The target was primate ArfGAP with dual PH domains 2.

Target sequence: MGDRERNKKRLLELLQAAGTGNAHCADCGAADPDWASYKLGIFICLNCSGVHRNFPDISKVKSVRLDFWDDSIVEGLKGTMDSS

Starting antibody Fv, numbered sequentially along each chain: VH: EVQLVESGAEVKKPGASVKVSCKASGYTSTHSYIHWVRQAPGQRLEWMGWIHDESPDTKYSQKFQDRVTITRDTSASTAYMELSSLRSEDTAIYYCARLETRYDSDDDGVVLIGIAYWGQGTLVTVSS VL: QSALTQPASVSGSPGQSITISCTGTSSDIGGYNYVSWFQQHPGKAPKLMLYDVSKRPSGVSSRFSGSKSGNTASLTISGLQAEDEADYYCSSIASGLESVFGGGTKLTVL

Here is the predicted structure of the unmutated complex.
Amino acid sequence: MGDRERNKKRLLELLQAAGTGNAHCADCGAADPDWASYKLGIFICLNCSGVHRNFPDISKVKSVRLDFWDDSIVEGLKGTMDSS
Amino acid sequence: EVQLVESGAEVKKPGASVKVSCKASGYTSTHSYIHWVRQAPGQRLEWMGWIHDESPDTKYSQKFQDRVTITRDTSASTAYMELSSLRSEDTAIYYCARLETRYDSDDDGVVLIGIAYWGQGTLVTVSS
Amino acid sequence: QSALTQPASVSGSPGQSITISCTGTSSDIGGYNYVSWFQQHPGKAPKLMLYDVSKRPSGVSSRFSGSKSGNTASLTISGLQAEDEADYYCSSIASGLESVFGGGTKLTVL
């Protein structure tokens, strides 16, 4: 299993973890949010990811499906989620 | 410039299978997805599924998941769509199309543009 | 998967403006603002005219504009020309990069 496939699985597990609320966009509540602010530690939908790009000082966004996620970025996302 | 060239028209009998190829050239450095979309005569565009251009990642429309297989040959820059158990209502033009993205250095991430690059279409006719 | 509803046909005269509607639900158009519009001439592949509701790809005329209100997206073509006669499809890109298309609208230029 390559790094891309492993990290995609890790992100999907975070997205669907019970009791976290991650299965819905943190901003608007839309289901299946497959974008993330890795600076804010939240999952967001495609539409809200576009809004976040207007505020680069507070949010950095990647797509779960379109972007490559190295291990350090995934760990950073988890760490921010845990501390909030 | 991204170009997609599909294989030629096919005539098939009910119950057979068809495999359409889609050769890509001119890719940017950003990896993306090849979508398959069909259009029966006088009908709407209908999404069938996609495949990632580097990993084995695929997704299928619920309608087609039992009969469609999407694969690729990375060394030939070619994607394939195989539809089995053909019926007369499968007579359609089959398009491959590539999702366009742009890299945003501020986010170290991609921006979604849309399905901007289309093959010329492959007519598949299913008749007895 | 849900279908998007478009009028079957619209018509206009050269120089006029026309609008084509695309109505979905809160699960697609209303919840996801990522709306695309495609133009398709007979025998040709679709061409992306607008994405993200209102953005134009390079090379698309500013006569094509888009908007969204609630569960309805709209394509407006101003200064209508003969070559605008074509089928027009709206599309929404859902989570997981699935595409949902409208039924298409035939534009006739009189």

All structures and outcomes here were predicted by computation, and none was tested experimentally.

The first trial changed heavy-chain G to I at position 109, in CDR-H3, where the glycine only grazed target R53, V61, K62 and D67. Against the starting design, predicted binding was about equivalent, and the substitution was not kept. The isoleucine rested against target R53 and V61, but heavy-chain D107 and V110 lost contacts with R53, so gains and losses may have cancelled.

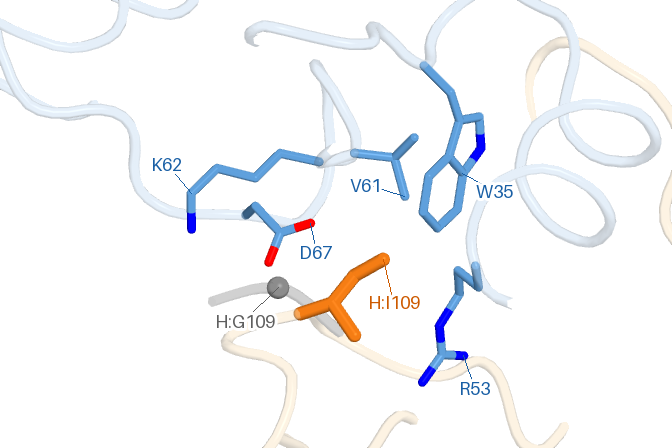
Heavy-chain G to I at position 109 near target R53 and V61, with the old side chain gray, the new one orange and target residues blue. Here and below, any dashes link polar atoms that lie close in one sampled model; only those that persist from model to model count as bonds in the text.

Trial 2 changed heavy-chain H to N at position 31, in CDR-H1, where the histidine brushed target L66. What this produced was far tighter predicted binding, and the design became the running best. The asparagine lay against target R4 and hydrogen-bonded to target K8 and the backbone of R65 and L66, while heavy-chain L99 also reached L66. A compact amide that both donates and accepts hydrogen bonds probably suited these polar groups better than the ring did.

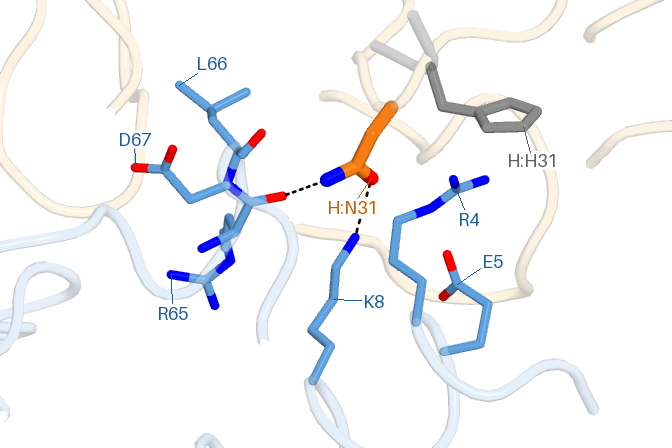
Heavy-chain H to N at position 31 near target R4, K8, R65 and L66, with the old binder overlaid on the new pose.

Trial 3 changed heavy-chain Y to G at position 33, in CDR-H1. The tyrosine hydrogen-bonded to target K8 and leaned on target R65 and L66. The computed verdict was improved binding, making this the running best. Heavy-chain W50 now met target L66, and heavy-chain H52 touched target R4 and bonded to the R65 backbone, although heavy-chain N31 gave up most of its recent contacts. Removing the ring plausibly let CDR-H2 settle closer.

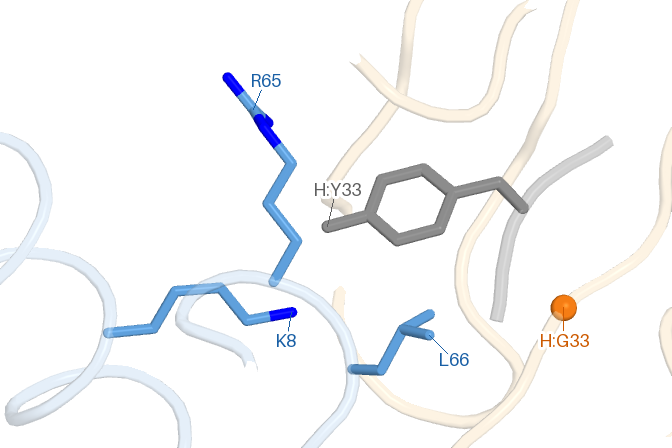
Heavy-chain Y to G at position 33, with target K8, R65 and L66.

Trial 4 changed light-chain G to N at position 96, a CDR-L3 residue in faint contact with target D34. This weakened predicted affinity and was dropped. The asparagine pressed against target D34 and R65, but heavy-chain T30 and E54 lost polar links to target R4, and heavy-chain H52 lost its bond to the target R65 backbone. The local gain may have shifted the heavy chain out of place.

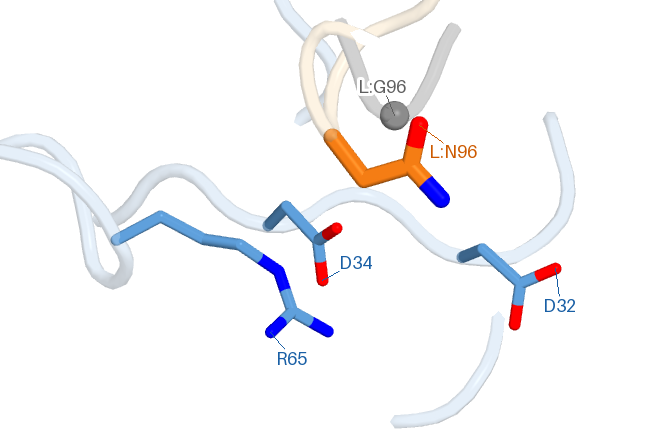
Light-chain G to N at position 96, with target D32, D34 and R65.

Trial 5 combined heavy-chain S to T at position 55, light-chain Y to N at position 32 and light-chain S to R at position 95. The old residues respectively hydrogen-bonded to target K8, rested on target N47 and skimmed target D32. As modeled, the combination appeared to enhance binding, and all three entered the running best. The threonine, in CDR-H2, kept the bond and added packing against target R4 and E5, while both new light-chain residues made only marginal contact. Its extra methyl group may have helped, but this trial could not separate the three effects.

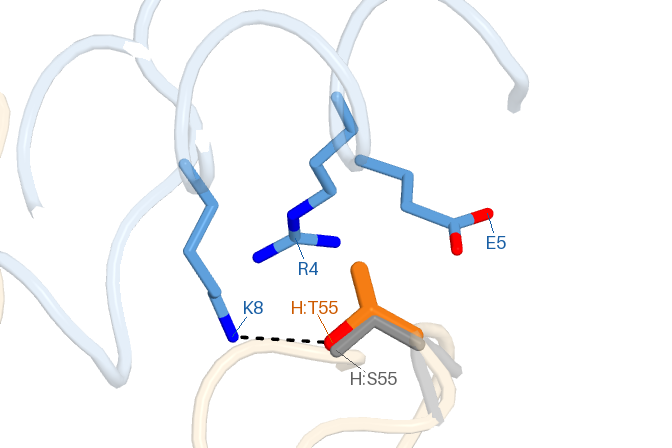
Heavy-chain S to T at position 55, with target R4, E5 and K8.

Trial 6 returned to light-chain G to N at position 96, where the glycine now lightly touched target D34 and L46. Were the running best to take this on, the expected result would be weaker binding, so the glycine stayed. The asparagine hydrogen-bonded to target R65, while heavy-chain L112 came away from target W35. Glycine may permit a loop shape worth more than the added bond.

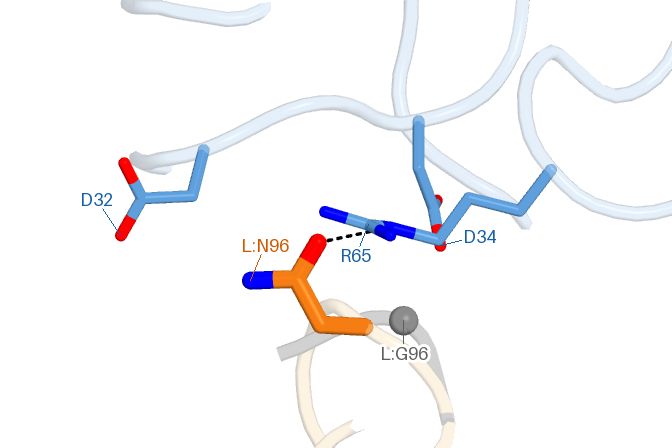
Light-chain G to N at position 96 near target D34 and R65, with the old binder overlaid on the new pose.

Trial 7 combined heavy-chain G to L at position 33, light-chain G to N at position 96 and light-chain L to F at position 97. The glycines had little or no target contact, and the original leucine sat against target L66. Compared with the running best, predicted binding was worse, and the set was discarded. The phenylalanine spread across target D34, W35, R65 and L66, and the asparagine's backbone bonded to D34. Heavy-chain L33 reached target L66 as heavy-chain W50 and H52 lost contacts there, suggesting competition for space, though no single substitution could be blamed.

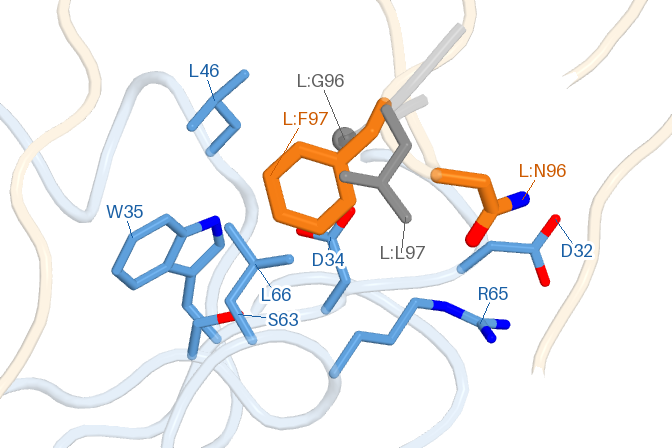
Light-chain L to F at position 97 and G to N at position 96, with target D34, W35, R65 and L66.

Trial 8 changed light-chain Y to F at position 34, in CDR-L1, where the ring lay on target L46. This produced essentially unaltered binding in the prediction and was not adopted. The phenylalanine made the same contact, so the hydroxyl seemed dispensable.

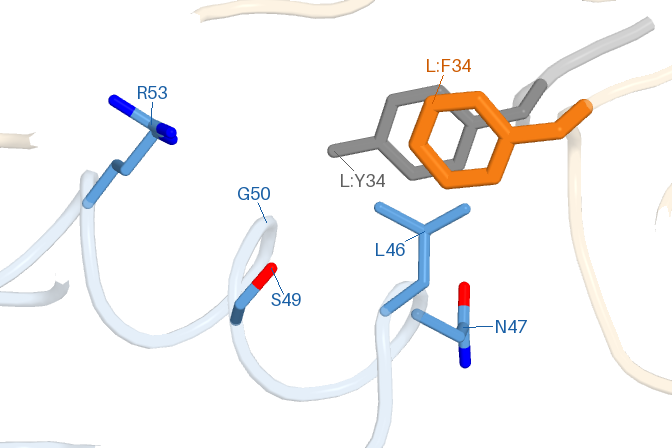
Light-chain Y to F at position 34, with target L46 and N47.

Trial 9 combined heavy-chain G to L at position 33, light-chain A to V at position 94 and light-chain G to N at position 96. Of the old residues, only light-chain G96 touched the target, faintly, at D34 and L46. The computed verdict was worsened binding, and the running best stood. The valine grazed target L46 and the asparagine bonded to target R65. The leucine again met target L66 while heavy-chain W50 and H52 lost contacts there. Crowding was plausible, but the asparagine alone could have explained the decline.

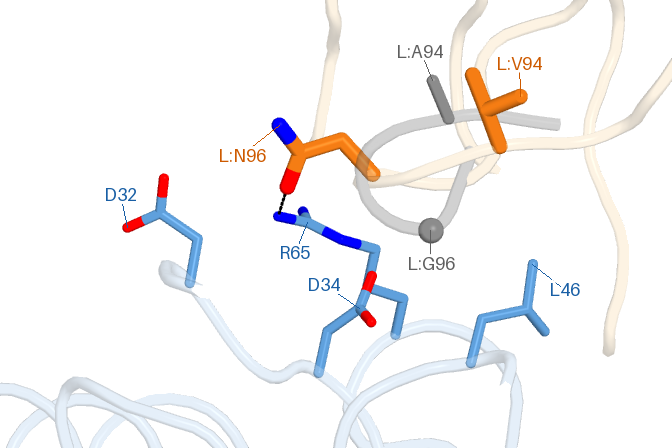
Light-chain G to N at position 96 and A to V at position 94, with target D34, L46 and R65.

Trial 10 changed light-chain Y to N at position 34, removing the ring beside target L46. This left predicted affinity about as it was, and the tyrosine stayed. The asparagine still reached L46, suggesting that this contact did not require an aromatic residue.

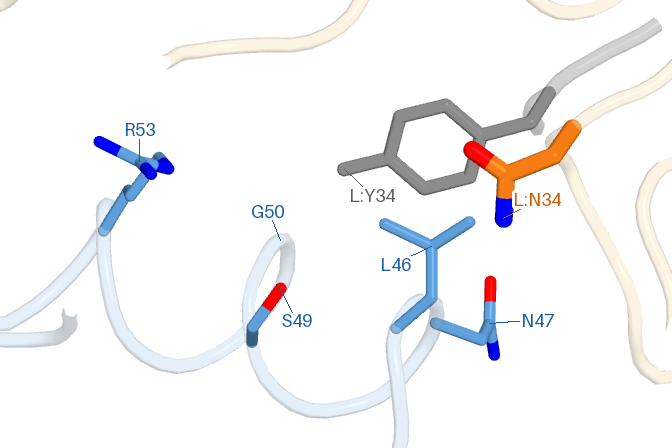
Light-chain Y to N at position 34, with target L46 and N47.

Trial 11 changed heavy-chain D to T at position 107, in CDR-H3. The aspartate formed a salt bridge with target R53 and hydrogen bonds with target Y38 and V61. As modeled, the substitution appeared to leave binding unaffected, and it was not kept. The threonine retained those hydrogen bonds and touched target K60. New salt bridges, from heavy-chain D106 to target K60 and from light-chain R95 to target D32, may have offset the lost one.

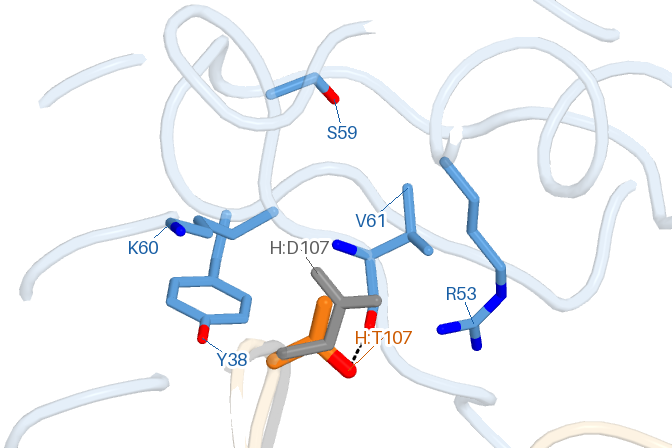
Heavy-chain D to T at position 107, with target Y38, R53, K60 and V61.

Trial 12 changed heavy-chain D to A at position 107, the same partner of target Y38, R53 and V61. Were the binder to carry it, no real change in binding would be expected, so the running best stood. The alanine simply rested on target R53, while heavy-chain D108 bonded to target Y38 and light-chain R95 again paired with target D32. Other residues seemed able to compensate.

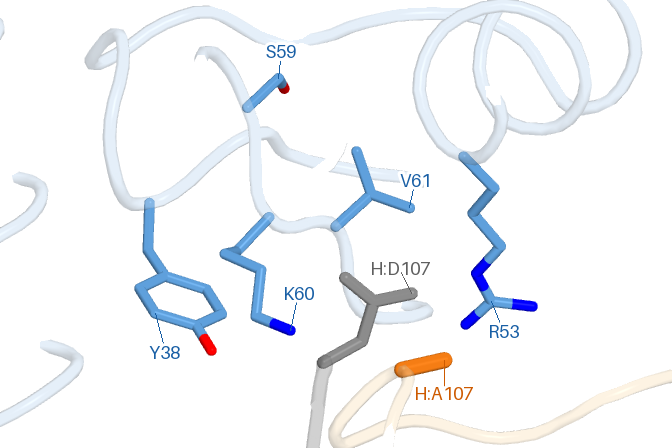
Heavy-chain D to A at position 107, with target Y38, R53 and V61.

Trial 13 combined heavy-chain T to S at position 55, light-chain G to N at position 96 and light-chain L to F at position 97. On the target, the threonine engaged R4, E5 and K8, the glycine skimmed D34 and L46, and the leucine met L66. Against the running best, predicted binding was worse, and none was kept. The serine held only the K8 bond, the asparagine brushed target D32, and the phenylalanine stayed on L66. Lost threonine packing may have contributed, but its effect could not be separated from the others.

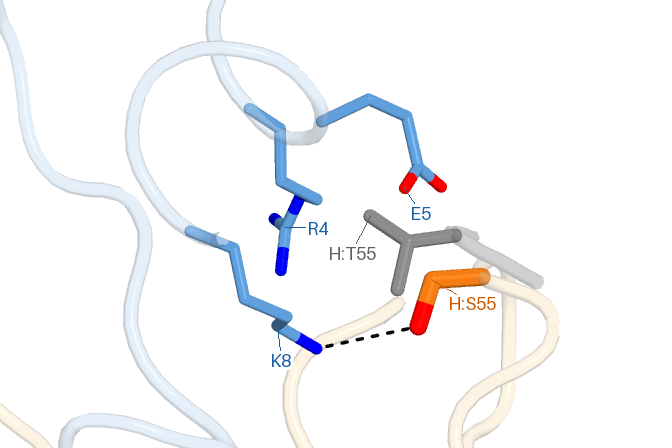
Heavy-chain T to S at position 55, with target R4, E5 and K8.

Trial 14 changed heavy-chain G to N at position 109, which lightly touched target V61, K62 and D67. What this produced was weaker predicted binding, so it was dropped. The asparagine packed against target W35 and K62 and bonded to target R53 and the V61 backbone, but heavy-chain H52 lost target L66 and heavy-chain E54 lost packing on target R4. Since isoleucine had been tolerated in the starting design, bulk alone was a doubtful explanation, and the new polar bonds may have pulled the binder askew.

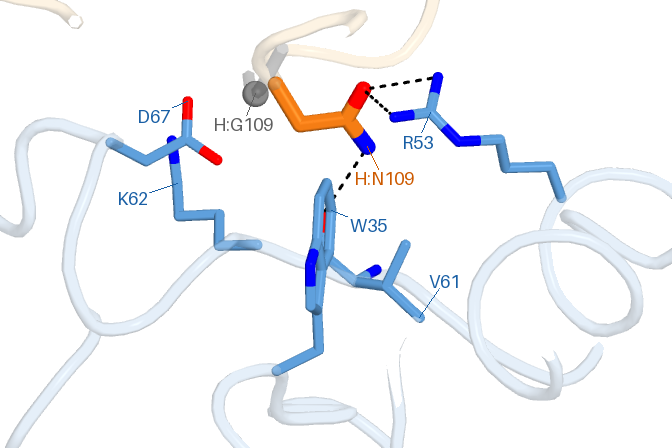
Heavy-chain G to N at position 109, with target W35, R53, V61 and K62.

Trial 15 changed heavy-chain V to L at position 110, in CDR-H3. The valine bonded through its backbone to target R53 and D67 and nestled against target L66 and D67. The computed verdict was worsened binding, and the valine stayed. The leucine kept all these contacts, so they did not explain the result. Its greater length may have nudged the interface, since heavy-chain H52 lost its bond to target L66 and heavy-chain E54 its packing on target R4.

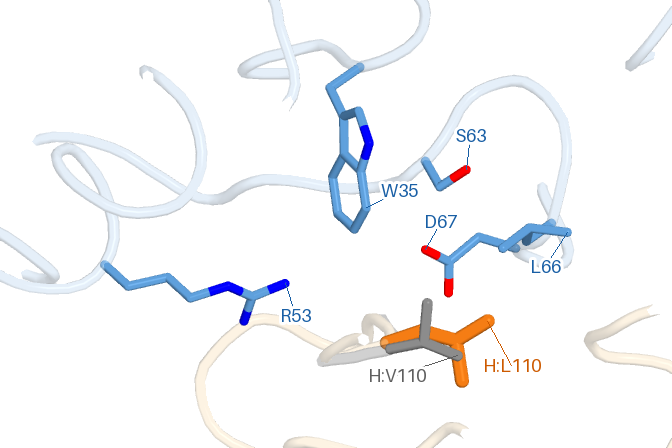
Heavy-chain V to L at position 110, with target R53, L66 and D67.

Trial 16 changed light-chain S to T at position 27, a CDR-L1 site without stable target contact. This left predicted affinity much the same and was not adopted. The threonine likewise made no lasting contact, probably lying too far away to matter.

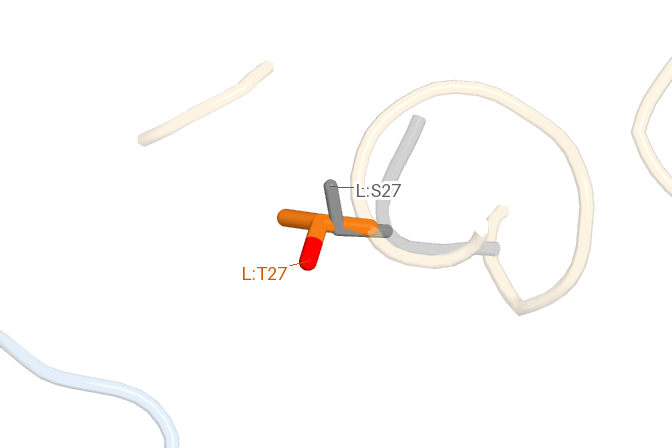
Light-chain S to T at position 27, with no target residue near enough to show.

Trial 17 combined three heavy-chain substitutions: S to R at position 32, D to G at position 57 and L to K at position 112. The serine grazed target L66, the aspartate formed salt bridges with target K8 and R65, and the leucine lay against target W35 and L46. As modeled, the set appeared to impair binding severely, and it was discarded. The binder docked differently, with the arginine and glycine only brushing target N54 and N47 and the lysine finding no stable partner. Removing an acid between basic residues and placing a charge on a hydrophobic patch were both plausible causes, though neither was tested alone.

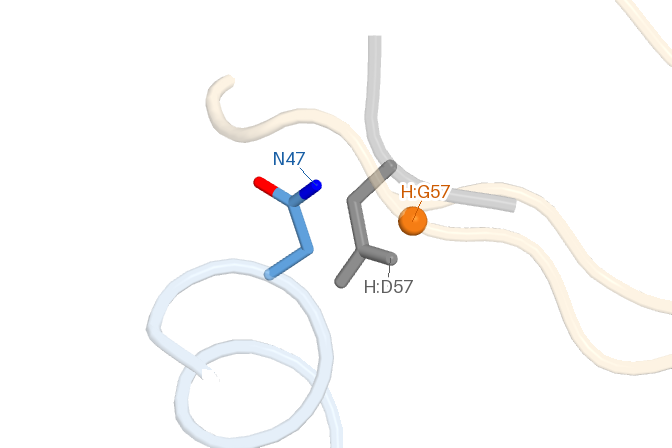
Heavy-chain D to G at position 57 near target N47, with the old binder overlaid on the new pose.

Trial 18 combined heavy-chain E to D at position 54, heavy-chain V to A at position 110 and light-chain N to Y at position 32. The glutamate paired with target R4, the valine packed against target L66 and D67, and the asparagine skimmed target N47. Were the binder to take these on, the predicted result would be weaker binding, so none was kept. The aspartate preserved the salt bridge and the tyrosine met N47, while the alanine kept the backbone bonds but lost the packing. Heavy-chain D107 also moved from target R53 and V61 to K60. An underfilled space beside target L66 was a possible cause, but it was not isolated.

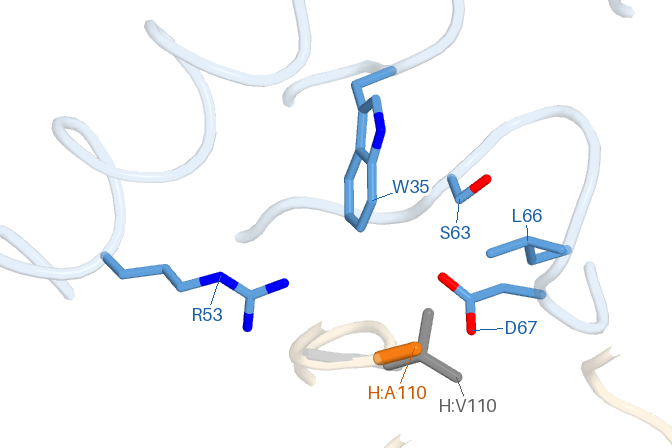
Heavy-chain V to A at position 110, with target R53, L66 and D67.

The overall best was the design from trial 5, which had a confidently modeled interface and was predicted to bind far better than the start. It carried heavy-chain H to N at position 31, Y to G at position 33 and S to T at position 55, plus light-chain Y to N at position 32 and S to R at position 95.

Final sequence: VH: EVQLVESGAEVKKPGASVKVSCKASGYTSTNSGIHWVRQAPGQRLEWMGWIHDETPDTKYSQKFQDRVTITRDTSASTAYMELSSLRSEDTAIYYCARLETRYDSDDDGVVLIGIAYWGQGTLVTVSS VL: QSALTQPASVSGSPGQSITISCTGTSSDIGGNNYVSWFQQHPGKAPKLMLYDVSKRPSGVSSRFSGSKSGNTASLTISGLQAEDEADYYCSSIARGLESVFGGGTKLTVL

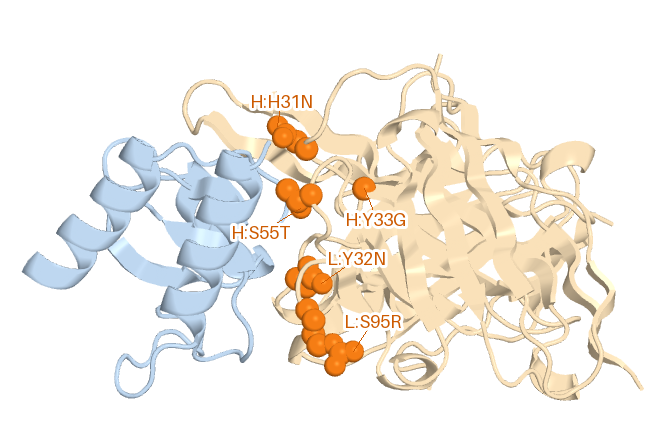
The whole final complex, with the target pale blue, the binder pale orange and side chains that differ from the start as orange spheres.

For this target, the predictions favored an interface carried mainly by the heavy chain. Basic target R4, K8 and R65 were best met by small polar residues and acids, as at heavy-chain T30, N31, E54, T55 and D57. Around target L66, they favored glycine at heavy-chain position 33, apparently making room for heavy-chain W50 and H52, and valine at heavy-chain position 110, alongside light-chain L97. Heavy-chain L112 gave target W35 and L46 a hydrophobic partner, and heavy-chain D108 paired with target K62. Heavy-chain position 107 and light-chain positions 27 and 34 tolerated the substitutions tried.

The predictions disfavored asparagine in place of glycine at light-chain position 96 or heavy-chain position 109, and leucine at heavy-chain position 110. On the evidence of combinations only, they also argued against refilling heavy-chain position 33, shrinking heavy-chain V110, removing heavy-chain D57 or charging heavy-chain position 112. Extra contacts at a substituted residue often brought no predicted benefit when the hold on target R4 and L66 loosened elsewhere.